# Recognizing the helix and strand surface of a PepSY domain-containing protein

A tyrosine stands out among the aliphatic and charged side chains of this site on a PepSY domain-containing protein. It belongs to a group of strands that, with a loop and a helix, offer a binder hydrophobic surface, acidic side chains and backbone groups free to form hydrogen bonds.

Target sequence: MGAMKTSIKVLSCTFALLLALWPAARADDDWRSLHDDVRAGRLVSLGSVLDWLEQHYVGNVIEVELDRDDGKVYYEIEMVGPQGQVVEFEFDAATGELVGIEGVNINGMKR

Starting binder, a helical miniprotein of 91 residues: EEFLEAIRDVVDRFIKFLKEDEEADAAIRNLVEQARDGEITVAQAVREVEPVLEEAFEKFQEENPEYDDEQQTEPIQFLLIQVFKLIRRRR

Folding the sequences together gives this model.
């Protein structure tokens, strides 16, 4: 919910109510603090993530998406390897950490 | 959760600002062409576009104080993803 469930629109507390009151209620005095609470974090440079991938894996990046799940932001990157394998890498966009790899013959792409 | 909606609004307004910044637009187009031609890698192009976007975003924030959040980098990274997609698209 997060606001409870999405279809449910009320005092999910936290989120729907905060959006309704957010900029109007505290814009002048404390908006930066409220803003930081709701939207914490900076994103790591996409270029750095791509460079890391090119340093550690052989292949071509064919897709990049920015995705949000459970309040975290991720870079989801697909790479095609020299044997035609498609491997998906998931990086935590706030930290730059590789948190998931999915595909077949991933070792065949490692440098 | 309105995180993606908030980013989209900022990004839409920043894109309109960028279309009027001929110097930034030309620099980005030149880097995209270099990457498409194989003169530089996609990662290199993304890295070189990033400071162009950062400088333009700073000017955008000066003219639009409601978006003056110096810690916010999501609009820039989202646009870098769009640059990557431009490099990948066939002409």
């Amino acid at each position: 919910m997060g606001a409870m469930k999405t279809s449910i629109k009320v005092l999910s507390c936290t989120f729907a109510l905060l959006l309704a009151l957010w900029p109007a209620a505290r814009a002048d005095d404390d908006w930066r603090s409220l803003h930081d609470d709701v939207r914490a974090g900076r994103l790591v440079s996409l270029g750095s993530v791509l460079d890391w991938l090119e340093q550690h894996y052989v292949g071509n990046v064919i897709e990049v998406e920015l995705d949000r799940d459970d309040g975290k932001v991720y870079y989801e990157i697909e790479m095609v390897g020299p044997q035609g394998q498609v491997v998906e890498f998931e990086f935590d966009a706030a930290t730059g950490e590789l948190v998931g790899i999915e595909g077949v013959n991933i070792n065949g792409m490692k440098r | 959760e309105e995180f993606l909606e908030a980013i989209r609004d900022v990004v839409d307004r920043f894109i309109k600002f960028l279309k009027e910044d001929e110097e930034a637009d030309a620099a980005i187009r030149n880097l995209v062409e270099q990457a498409r031609d194989g003169e530089i890698t996609v990662a290199q192009a993304v890295r070189e576009v990033e400071p162009v976007l950062e400088e333009a975003f700073e000017k955008f924030q000066e003219e639009n104080p409601e978006y003056d959040d110096e810690q916010q980098t999501e609009p820039i990274q989202f646009l870098l993803i769009q640059v990557f997609k431009l490099i990948r698209r066939r002409r």

At the outset, binder helix 3 lies against the target helix bearing L46, L50 and D51, while binder helix 4 runs from the target loop at R42 and L43 to the strands carrying V64 and Y75. All structures here are computed, and each verdict on binding is a prediction drawn from a modelled interface, not a measurement.

## 1. Mutant L80F

If L80F is introduced, the predicted verdict for binding is impairment. Binder L80, on helix 4, only grazes target L46, and with phenylalanine in its place the binder cannot be positioned reliably. The rigid ring may need more room than this spot provides. The starting design is kept.

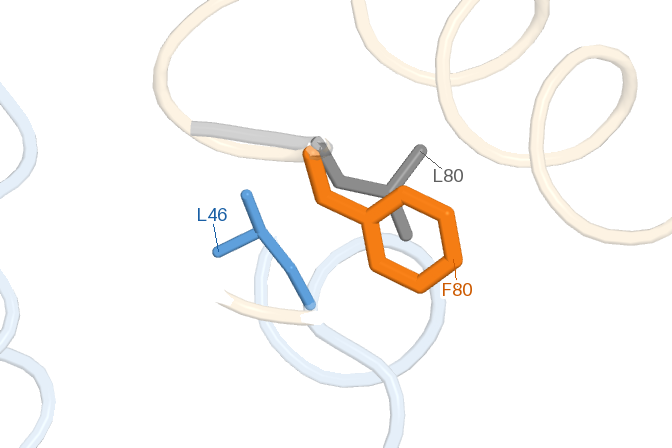
L80F near target L46, overlaid on the earlier pose, with the old side chain gray, the new one orange and the target blue. Each close-up shows one of several predicted models, with close polar atoms joined by dashes; the discussion ignores those that don't recur across predictions.

## 2. Mutant E74F, Q77F

The binder is altered by E74F and Q77F, and its predicted grip is thereby loosened. Both original helix 4 residues rest on target L43, and binder Q77 also meets target S45 and hydrogen-bonds to the backbone of target L46. Phenylalanine cannot make that bond, which may be one reason no dependable arrangement emerges. Neither mutation is retained.

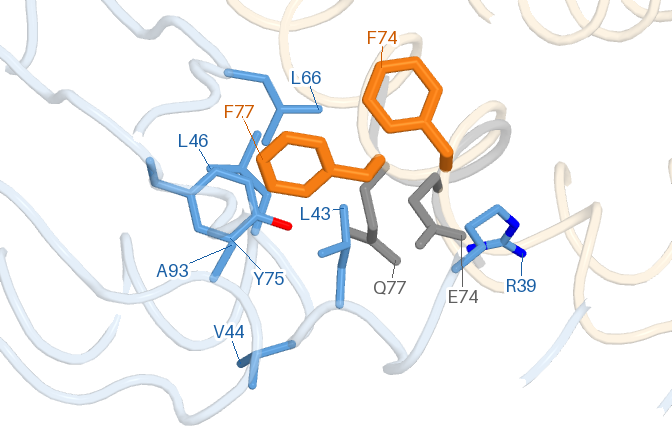
E74F and Q77F overlaid on the earlier pose, near target L43, L46 and Y75.

## 3. Mutant A43V, V46A, Q71L, I81E

With A43V, V46A, Q71L and I81E in place, the target is expected to be engaged less well than by the best design so far. Beforehand, binder A43 and V46 cover target L50, binder Q71 lies against target R42, and binder I81 nestles among target V64, L66 and Y75. The mutant's placement is uncertain. Burying a carboxylate in that hydrophobic patch is a plausible cost, though the mutations cannot be judged separately. All are discarded.

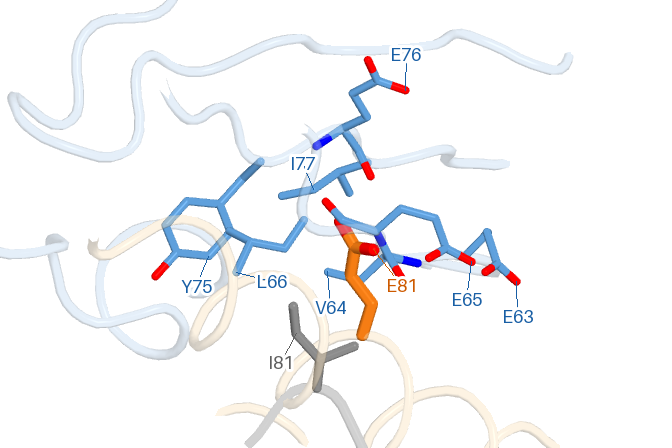
I81E overlaid on the earlier pose, near target V64, L66 and Y75.

## 4. Mutant A43T

If A43T is introduced, the computed verdict is a large improvement. On binder helix 3, threonine preserves alanine's contact with target L50 and adds a hydrogen bond to target E54. Its methyl and hydroxyl groups appear well matched to a spot where a leucine adjoins a carboxylate.

The binder also shifts, and its Q71 gains a backbone-to-backbone hydrogen bond with target R42, so part of the benefit may arise at a distance. This mutant becomes the best design so far.

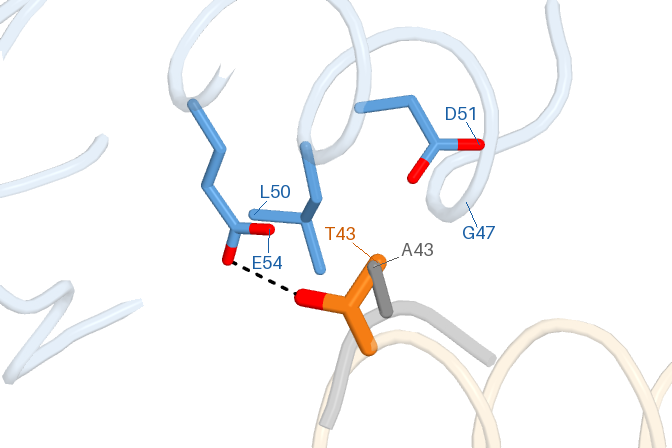
A43T with target G47, L50, D51 and E54.

## 5. Mutant Q72T, F84L

The binder receives Q72T and F84L, and its modelled grip is greatly loosened. The ring of binder F84, on helix 4, spans the target strand from V61 to V64, whereas leucine reaches only V64. Binder loop position 72 stays marginal with either residue. New contacts form as the binder moves, but its Q71 loses the backbone bond to target R42. Poorer coverage of the strand probably contributes, and the pair is dropped.

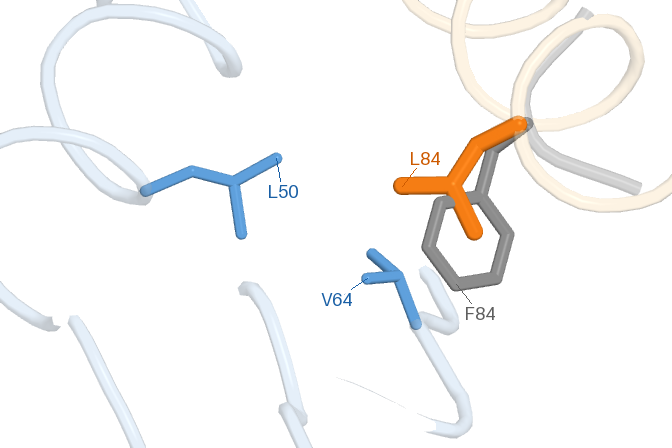
F84L near target L50 and V64, with the old binder overlaid on the new pose.

## 6. Mutant A6S, T73A, F84E, R88Q

With A6S, T73A, F84E and R88Q in place, predicted engagement is far worse than for the best design so far. The replaced binder residues all touch the target: A6 at W31, T73 at the L43 backbone, F84 along the strand and R88 at I62. No trustworthy complex results. Alanine lacks threonine's hydrogen-bonding hydroxyl, and glutamate would put negative charge near target E63, so several causes are possible. The set is rejected.

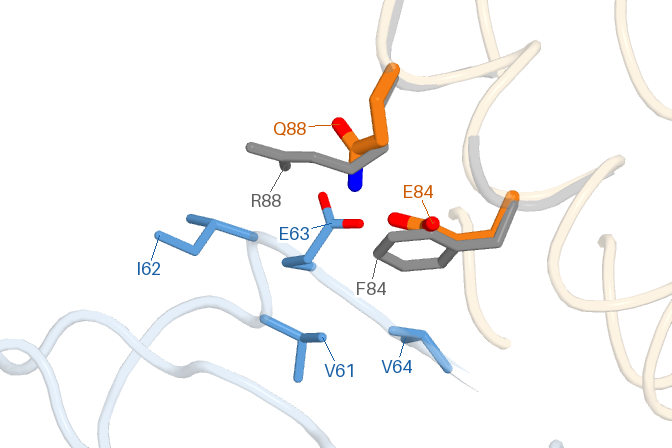
F84E and R88Q overlaid on the earlier pose, beside target V61 to V64.

## 7. Mutant F3Y, F84L

If F3Y and F84L are introduced, binding is predicted to be impaired. Binder F3, on helix 1, leans on target A40 and R68, while tyrosine merely brushes target H35, V38 and R39. Binder L84 again reaches only target V64, strengthening the suspicion that the strand prefers a broad ring. Helix 1 gains contact with target H35, but hydrogen bonds to target R42 and Y75 disappear. Neither mutation goes forward.

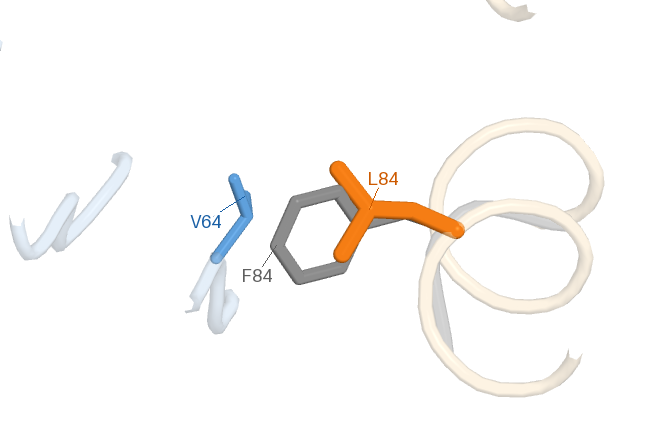
F84L beside target V64, with the old binder overlaid on the new pose.

## 8. Mutant R47D, T73I, E74D, I81A

The binder is altered by R47D, T73I, E74D and I81A, and its expected hold becomes much weaker. Binder R47 forms a salt bridge with target D51, which aspartate would repel. On helix 4, isoleucine cannot reproduce threonine's bond to the target L43 backbone, and the shorter residues at 74 and 81 would have less reach toward target L43 and Y75. These remain inferences, because the mutant finds no well-defined position. It is set aside.

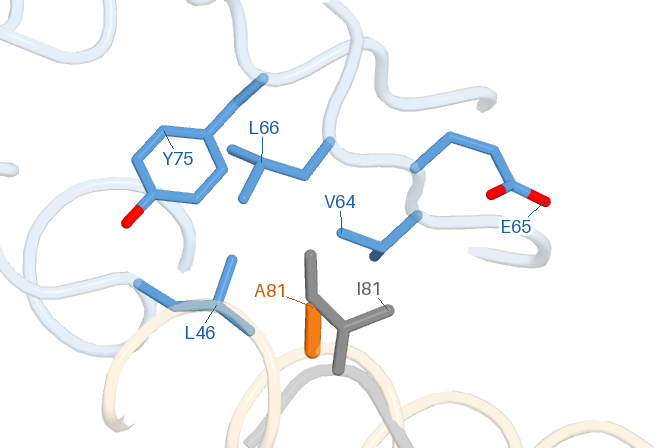
I81A overlaid on the earlier pose, near target V64, L66 and Y75.

## 9. Mutant R88W

With R88W in place, modelled engagement falls far below that of the best design so far. Tryptophan, late in binder helix 4, lies on target I62 as arginine does, but the binder moves and its Q71 loses the backbone bond to target R42. Accommodating the bulky indole may disturb the distant loop, although the contacts do not fully explain so large a drop. Arginine stays.

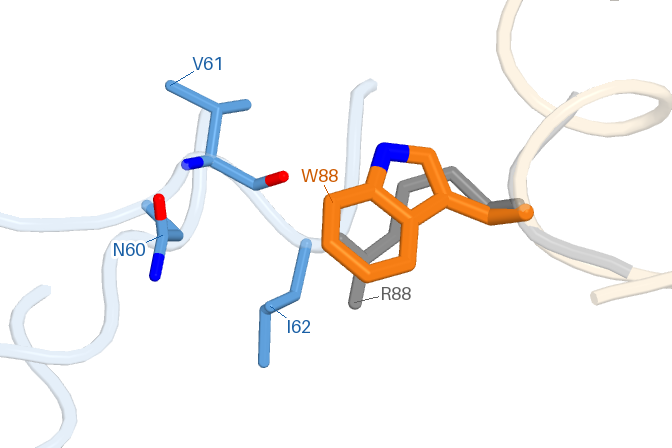
R88W near target N60, V61 and I62, with the old binder overlaid on the new pose.

## 10. Mutant E1F, E2Y, R47K, E48R

If E1F, E2Y, R47K and E48R are introduced, the predicted verdict is improvement. Binder K47 preserves arginine's salt bridge to target D51 and its contact with target G47, while the other new residues make no lasting contact. The binder shifts, giving up F3's contact with target R68 and Q77's bond to target Y75.

The contacts do not account for the gain, though removing glutamates might ease repulsion from this acidic surface. All four mutations enter the best design so far.

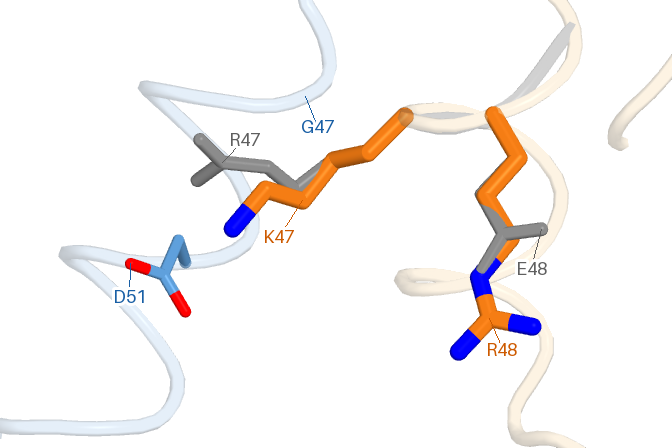
R47K and E48R near target G47 and D51, with the old binder overlaid on the new pose.

## 11. Mutant F3K, R88I

The binder takes on F3K and R88I, and its computed grip slackens sharply. Binder F3 has no persistent partner at this stage, whereas binder R88 rests on target I62. Branched isoleucine may be a poor substitute for a long, flexible arginine, but without a reliable model of the complex neither mutation can be singled out. Both are dropped.

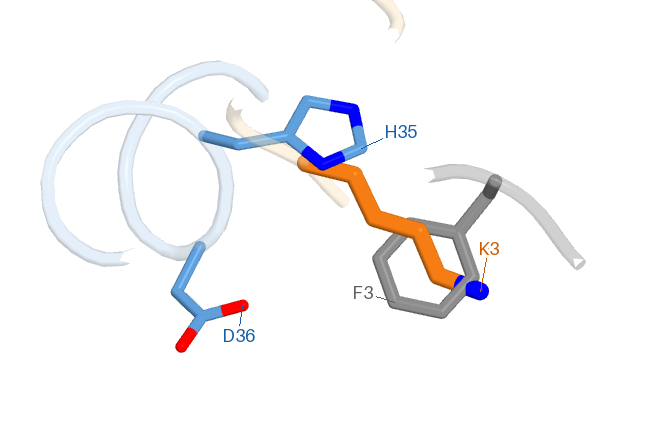
F3K overlaid on the earlier pose, near target H35 and D36.

## 12. Mutant R89Y

With R89Y in place, the target is predicted to be engaged about as well as by the best design so far. Binder R89, just beyond helix 4, has no regular partner, whereas tyrosine hydrogen-bonds to target E63. Binder K85 meanwhile loses its salt bridge to that same glutamate, and helix 1 picks up target V73 and W22. Gains and losses seem to cancel, and the mutation is not adopted.

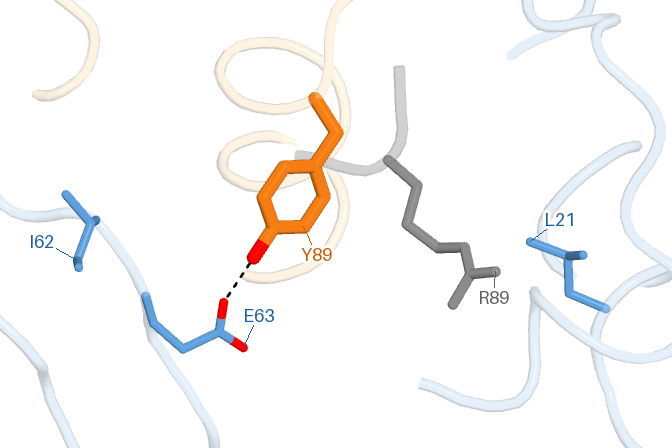
R89Y with target L21, I62 and E63.

## 13. Mutant T43R, F78V

If T43R and F78V are introduced, the expected result is severe impairment. Binder R43 still touches target L50 and E54, but exchanges the hydrogen bond to E54 for a salt bridge with target D51, already the partner of binder K47. On helix 4, valine keeps phenylalanine's contact with target W22 but loses target W31. Either the polar exchange or the reduced hydrophobic surface could be responsible. Neither change is kept.

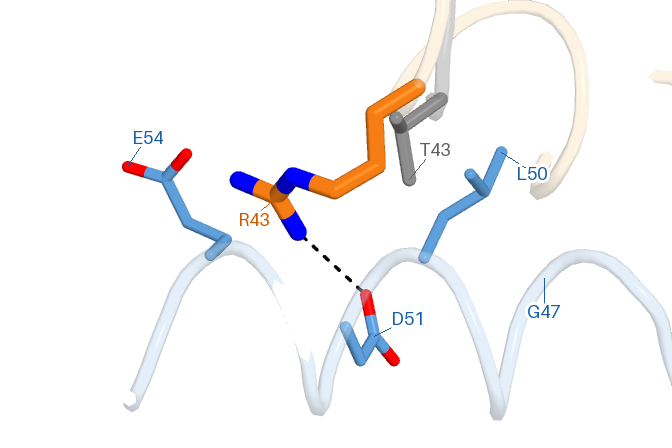
T43R with target L50, D51 and E54.

## 14. Mutant Q77W, F78Y

The binder is altered by Q77W and F78Y, and its predicted hold is greatly weakened. Binder Q77 fits against target L43 and S45 while bonding to the backbone of target L46, a geometry the much larger tryptophan is unlikely to match. Binder Y78 adds a hydroxyl to a ring that previously meets target W22 and W31. No convincing binding mode is found, and the pair is discarded.

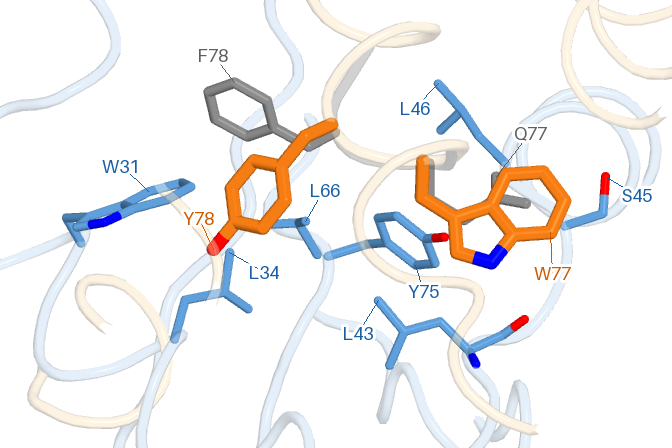
Q77W and F78Y overlaid on the earlier pose, near target W31, L43, S45 and L46.

## 15. Mutant R8K

With R8K in place, computed engagement roughly equals that of the best design so far. Binder R8, on helix 1, lies against the like-charged target R26, while lysine settles on target W22 instead. Trading one peripheral contact for another, with the charge conserved, apparently matters little. Arginine is retained.

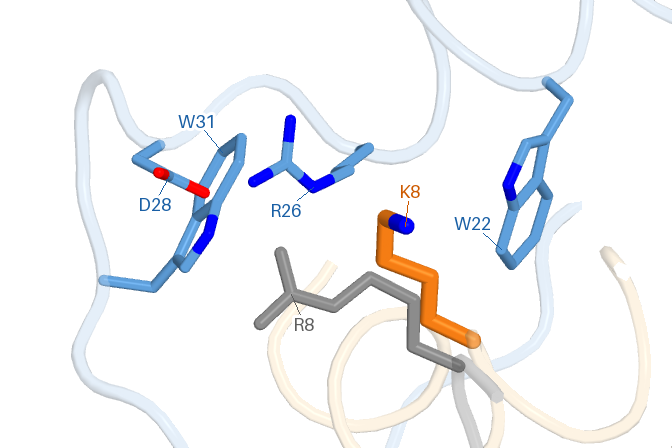
R8K with target W22, R26, D28 and W31.

## 16. Mutant F3T, R36I, T43R, T73D

If F3T, R36I, T43R and T73D are introduced, the modelled verdict is a large impairment. Binder positions 3 and 36 lack stable contacts before and after. Binder D73 keeps the bond to the target L43 backbone and gains a salt bridge to target R42, but binder R43 again trades the target E54 bond for a bridge to D51, and binder E50 releases target S45. The added ion pairs apparently do not make up for the lost hydrogen bonds. The set is rejected.

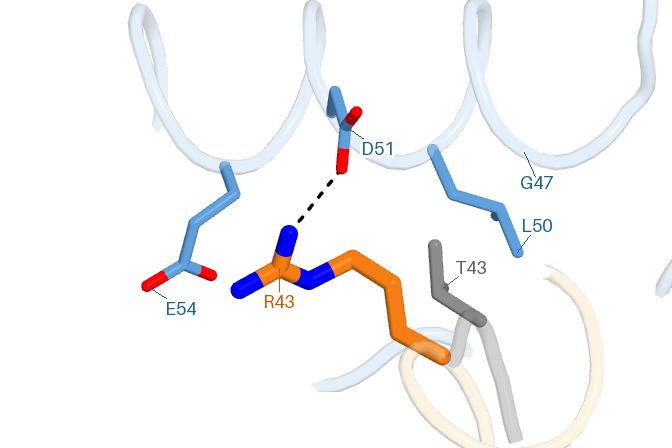
T43R with target G47, L50, D51 and E54.

## 17. Mutant V46I, I81V

The binder receives V46I and I81V, and its predicted grip is tightened. Binder position 46 grows by one carbon and stays on target L46. Binder position 81 shrinks by one, keeping target V64 while withdrawing from E65, L66 and Y75.

As the binder resettles, its Q77 regains the hydrogen bond to target Y75 and its F3 returns to target R68. Redistributing hydrophobic bulk between helices 3 and 4 may improve the seating, though neither mutation is tested alone. Both join the best design so far.

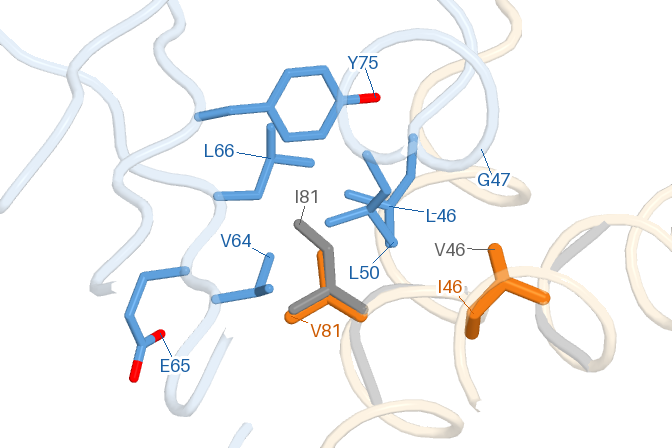
V46I and I81V near target L46, V64 and Y75, with the old binder overlaid on the new pose.

## 18. Mutant I15V, K19I, Q77H, L86V

With I15V, K19I, Q77H and L86V in place, expected engagement is far poorer than for the best design so far. Binder H77 bonds to the backbone of target L43, replacing glutamine's bonds to target L46 and Y75. Binder V15, I19 and V86 acquire contacts with target L19, S12 and T14, respectively, while packing on target R68 and D51 is lost. Histidine probably cannot mimic the amide's geometry, although its effect is not isolated. These mutations are not kept.

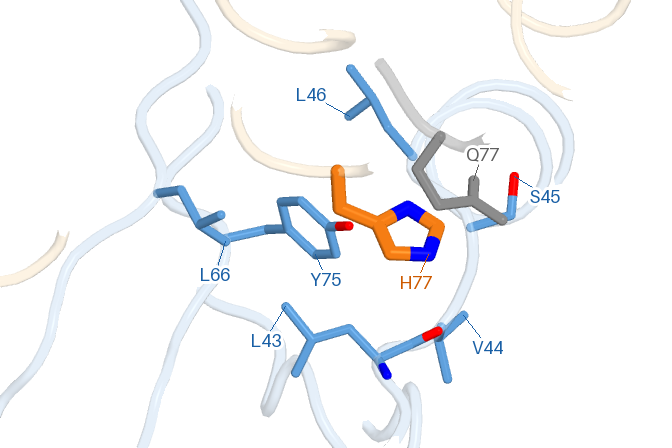
Q77H with target L43, S45, L46 and Y75.

## What this target wants from a binder

The best design overall is mutant 17: FYFLEAIRDVVDRFIKFLKEDEEADAAIRNLVEQARDGEITVTQAIKRVEPVLEEAFEKFQEENPEYDDEQQTEPIQFLLVQVFKLIRRRR

It carries E1F, E2Y, A43T, V46I, R47K, E48R and I81V. Its interface is modelled with confidence, and it is predicted to bind far better than the starting design.

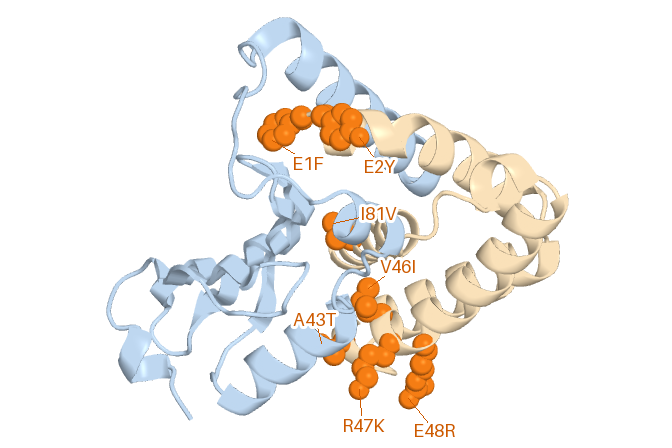
The whole final complex, with the target pale blue, the binder pale orange and side chains that differ from the start as orange spheres.

On binder helix 3, the predictions favor threonine at 43, touching target L50 and bonding to target E54, the only gain traced to a single mutation. It is accompanied by an aliphatic residue at 46 against target L46, a positive charge at 47 for target D51, and glutamate at 50 for target S45.

On binder helix 4, they favor threonine at 73 and glutamine at 77 for the target backbone, with the glutamine also reaching target Y75. The target strand from V61 to E65 appears best served by a branched hydrophobic residue at binder position 81, phenylalanine at 84, a cation at 85 and arginine at 88.

The predictions disfavor phenylalanine at binder position 80 and tryptophan at 88. Less certainly, since the evidence comes from combined mutations, they disfavor rings at 77, arginine at 43, alanine at 81, leucine at 84, and acids at 47, 81 or 84. Extra salt bridges and peripheral contacts appear to be worth less than well-placed hydrogen bonds and closely fitted hydrophobic side chains.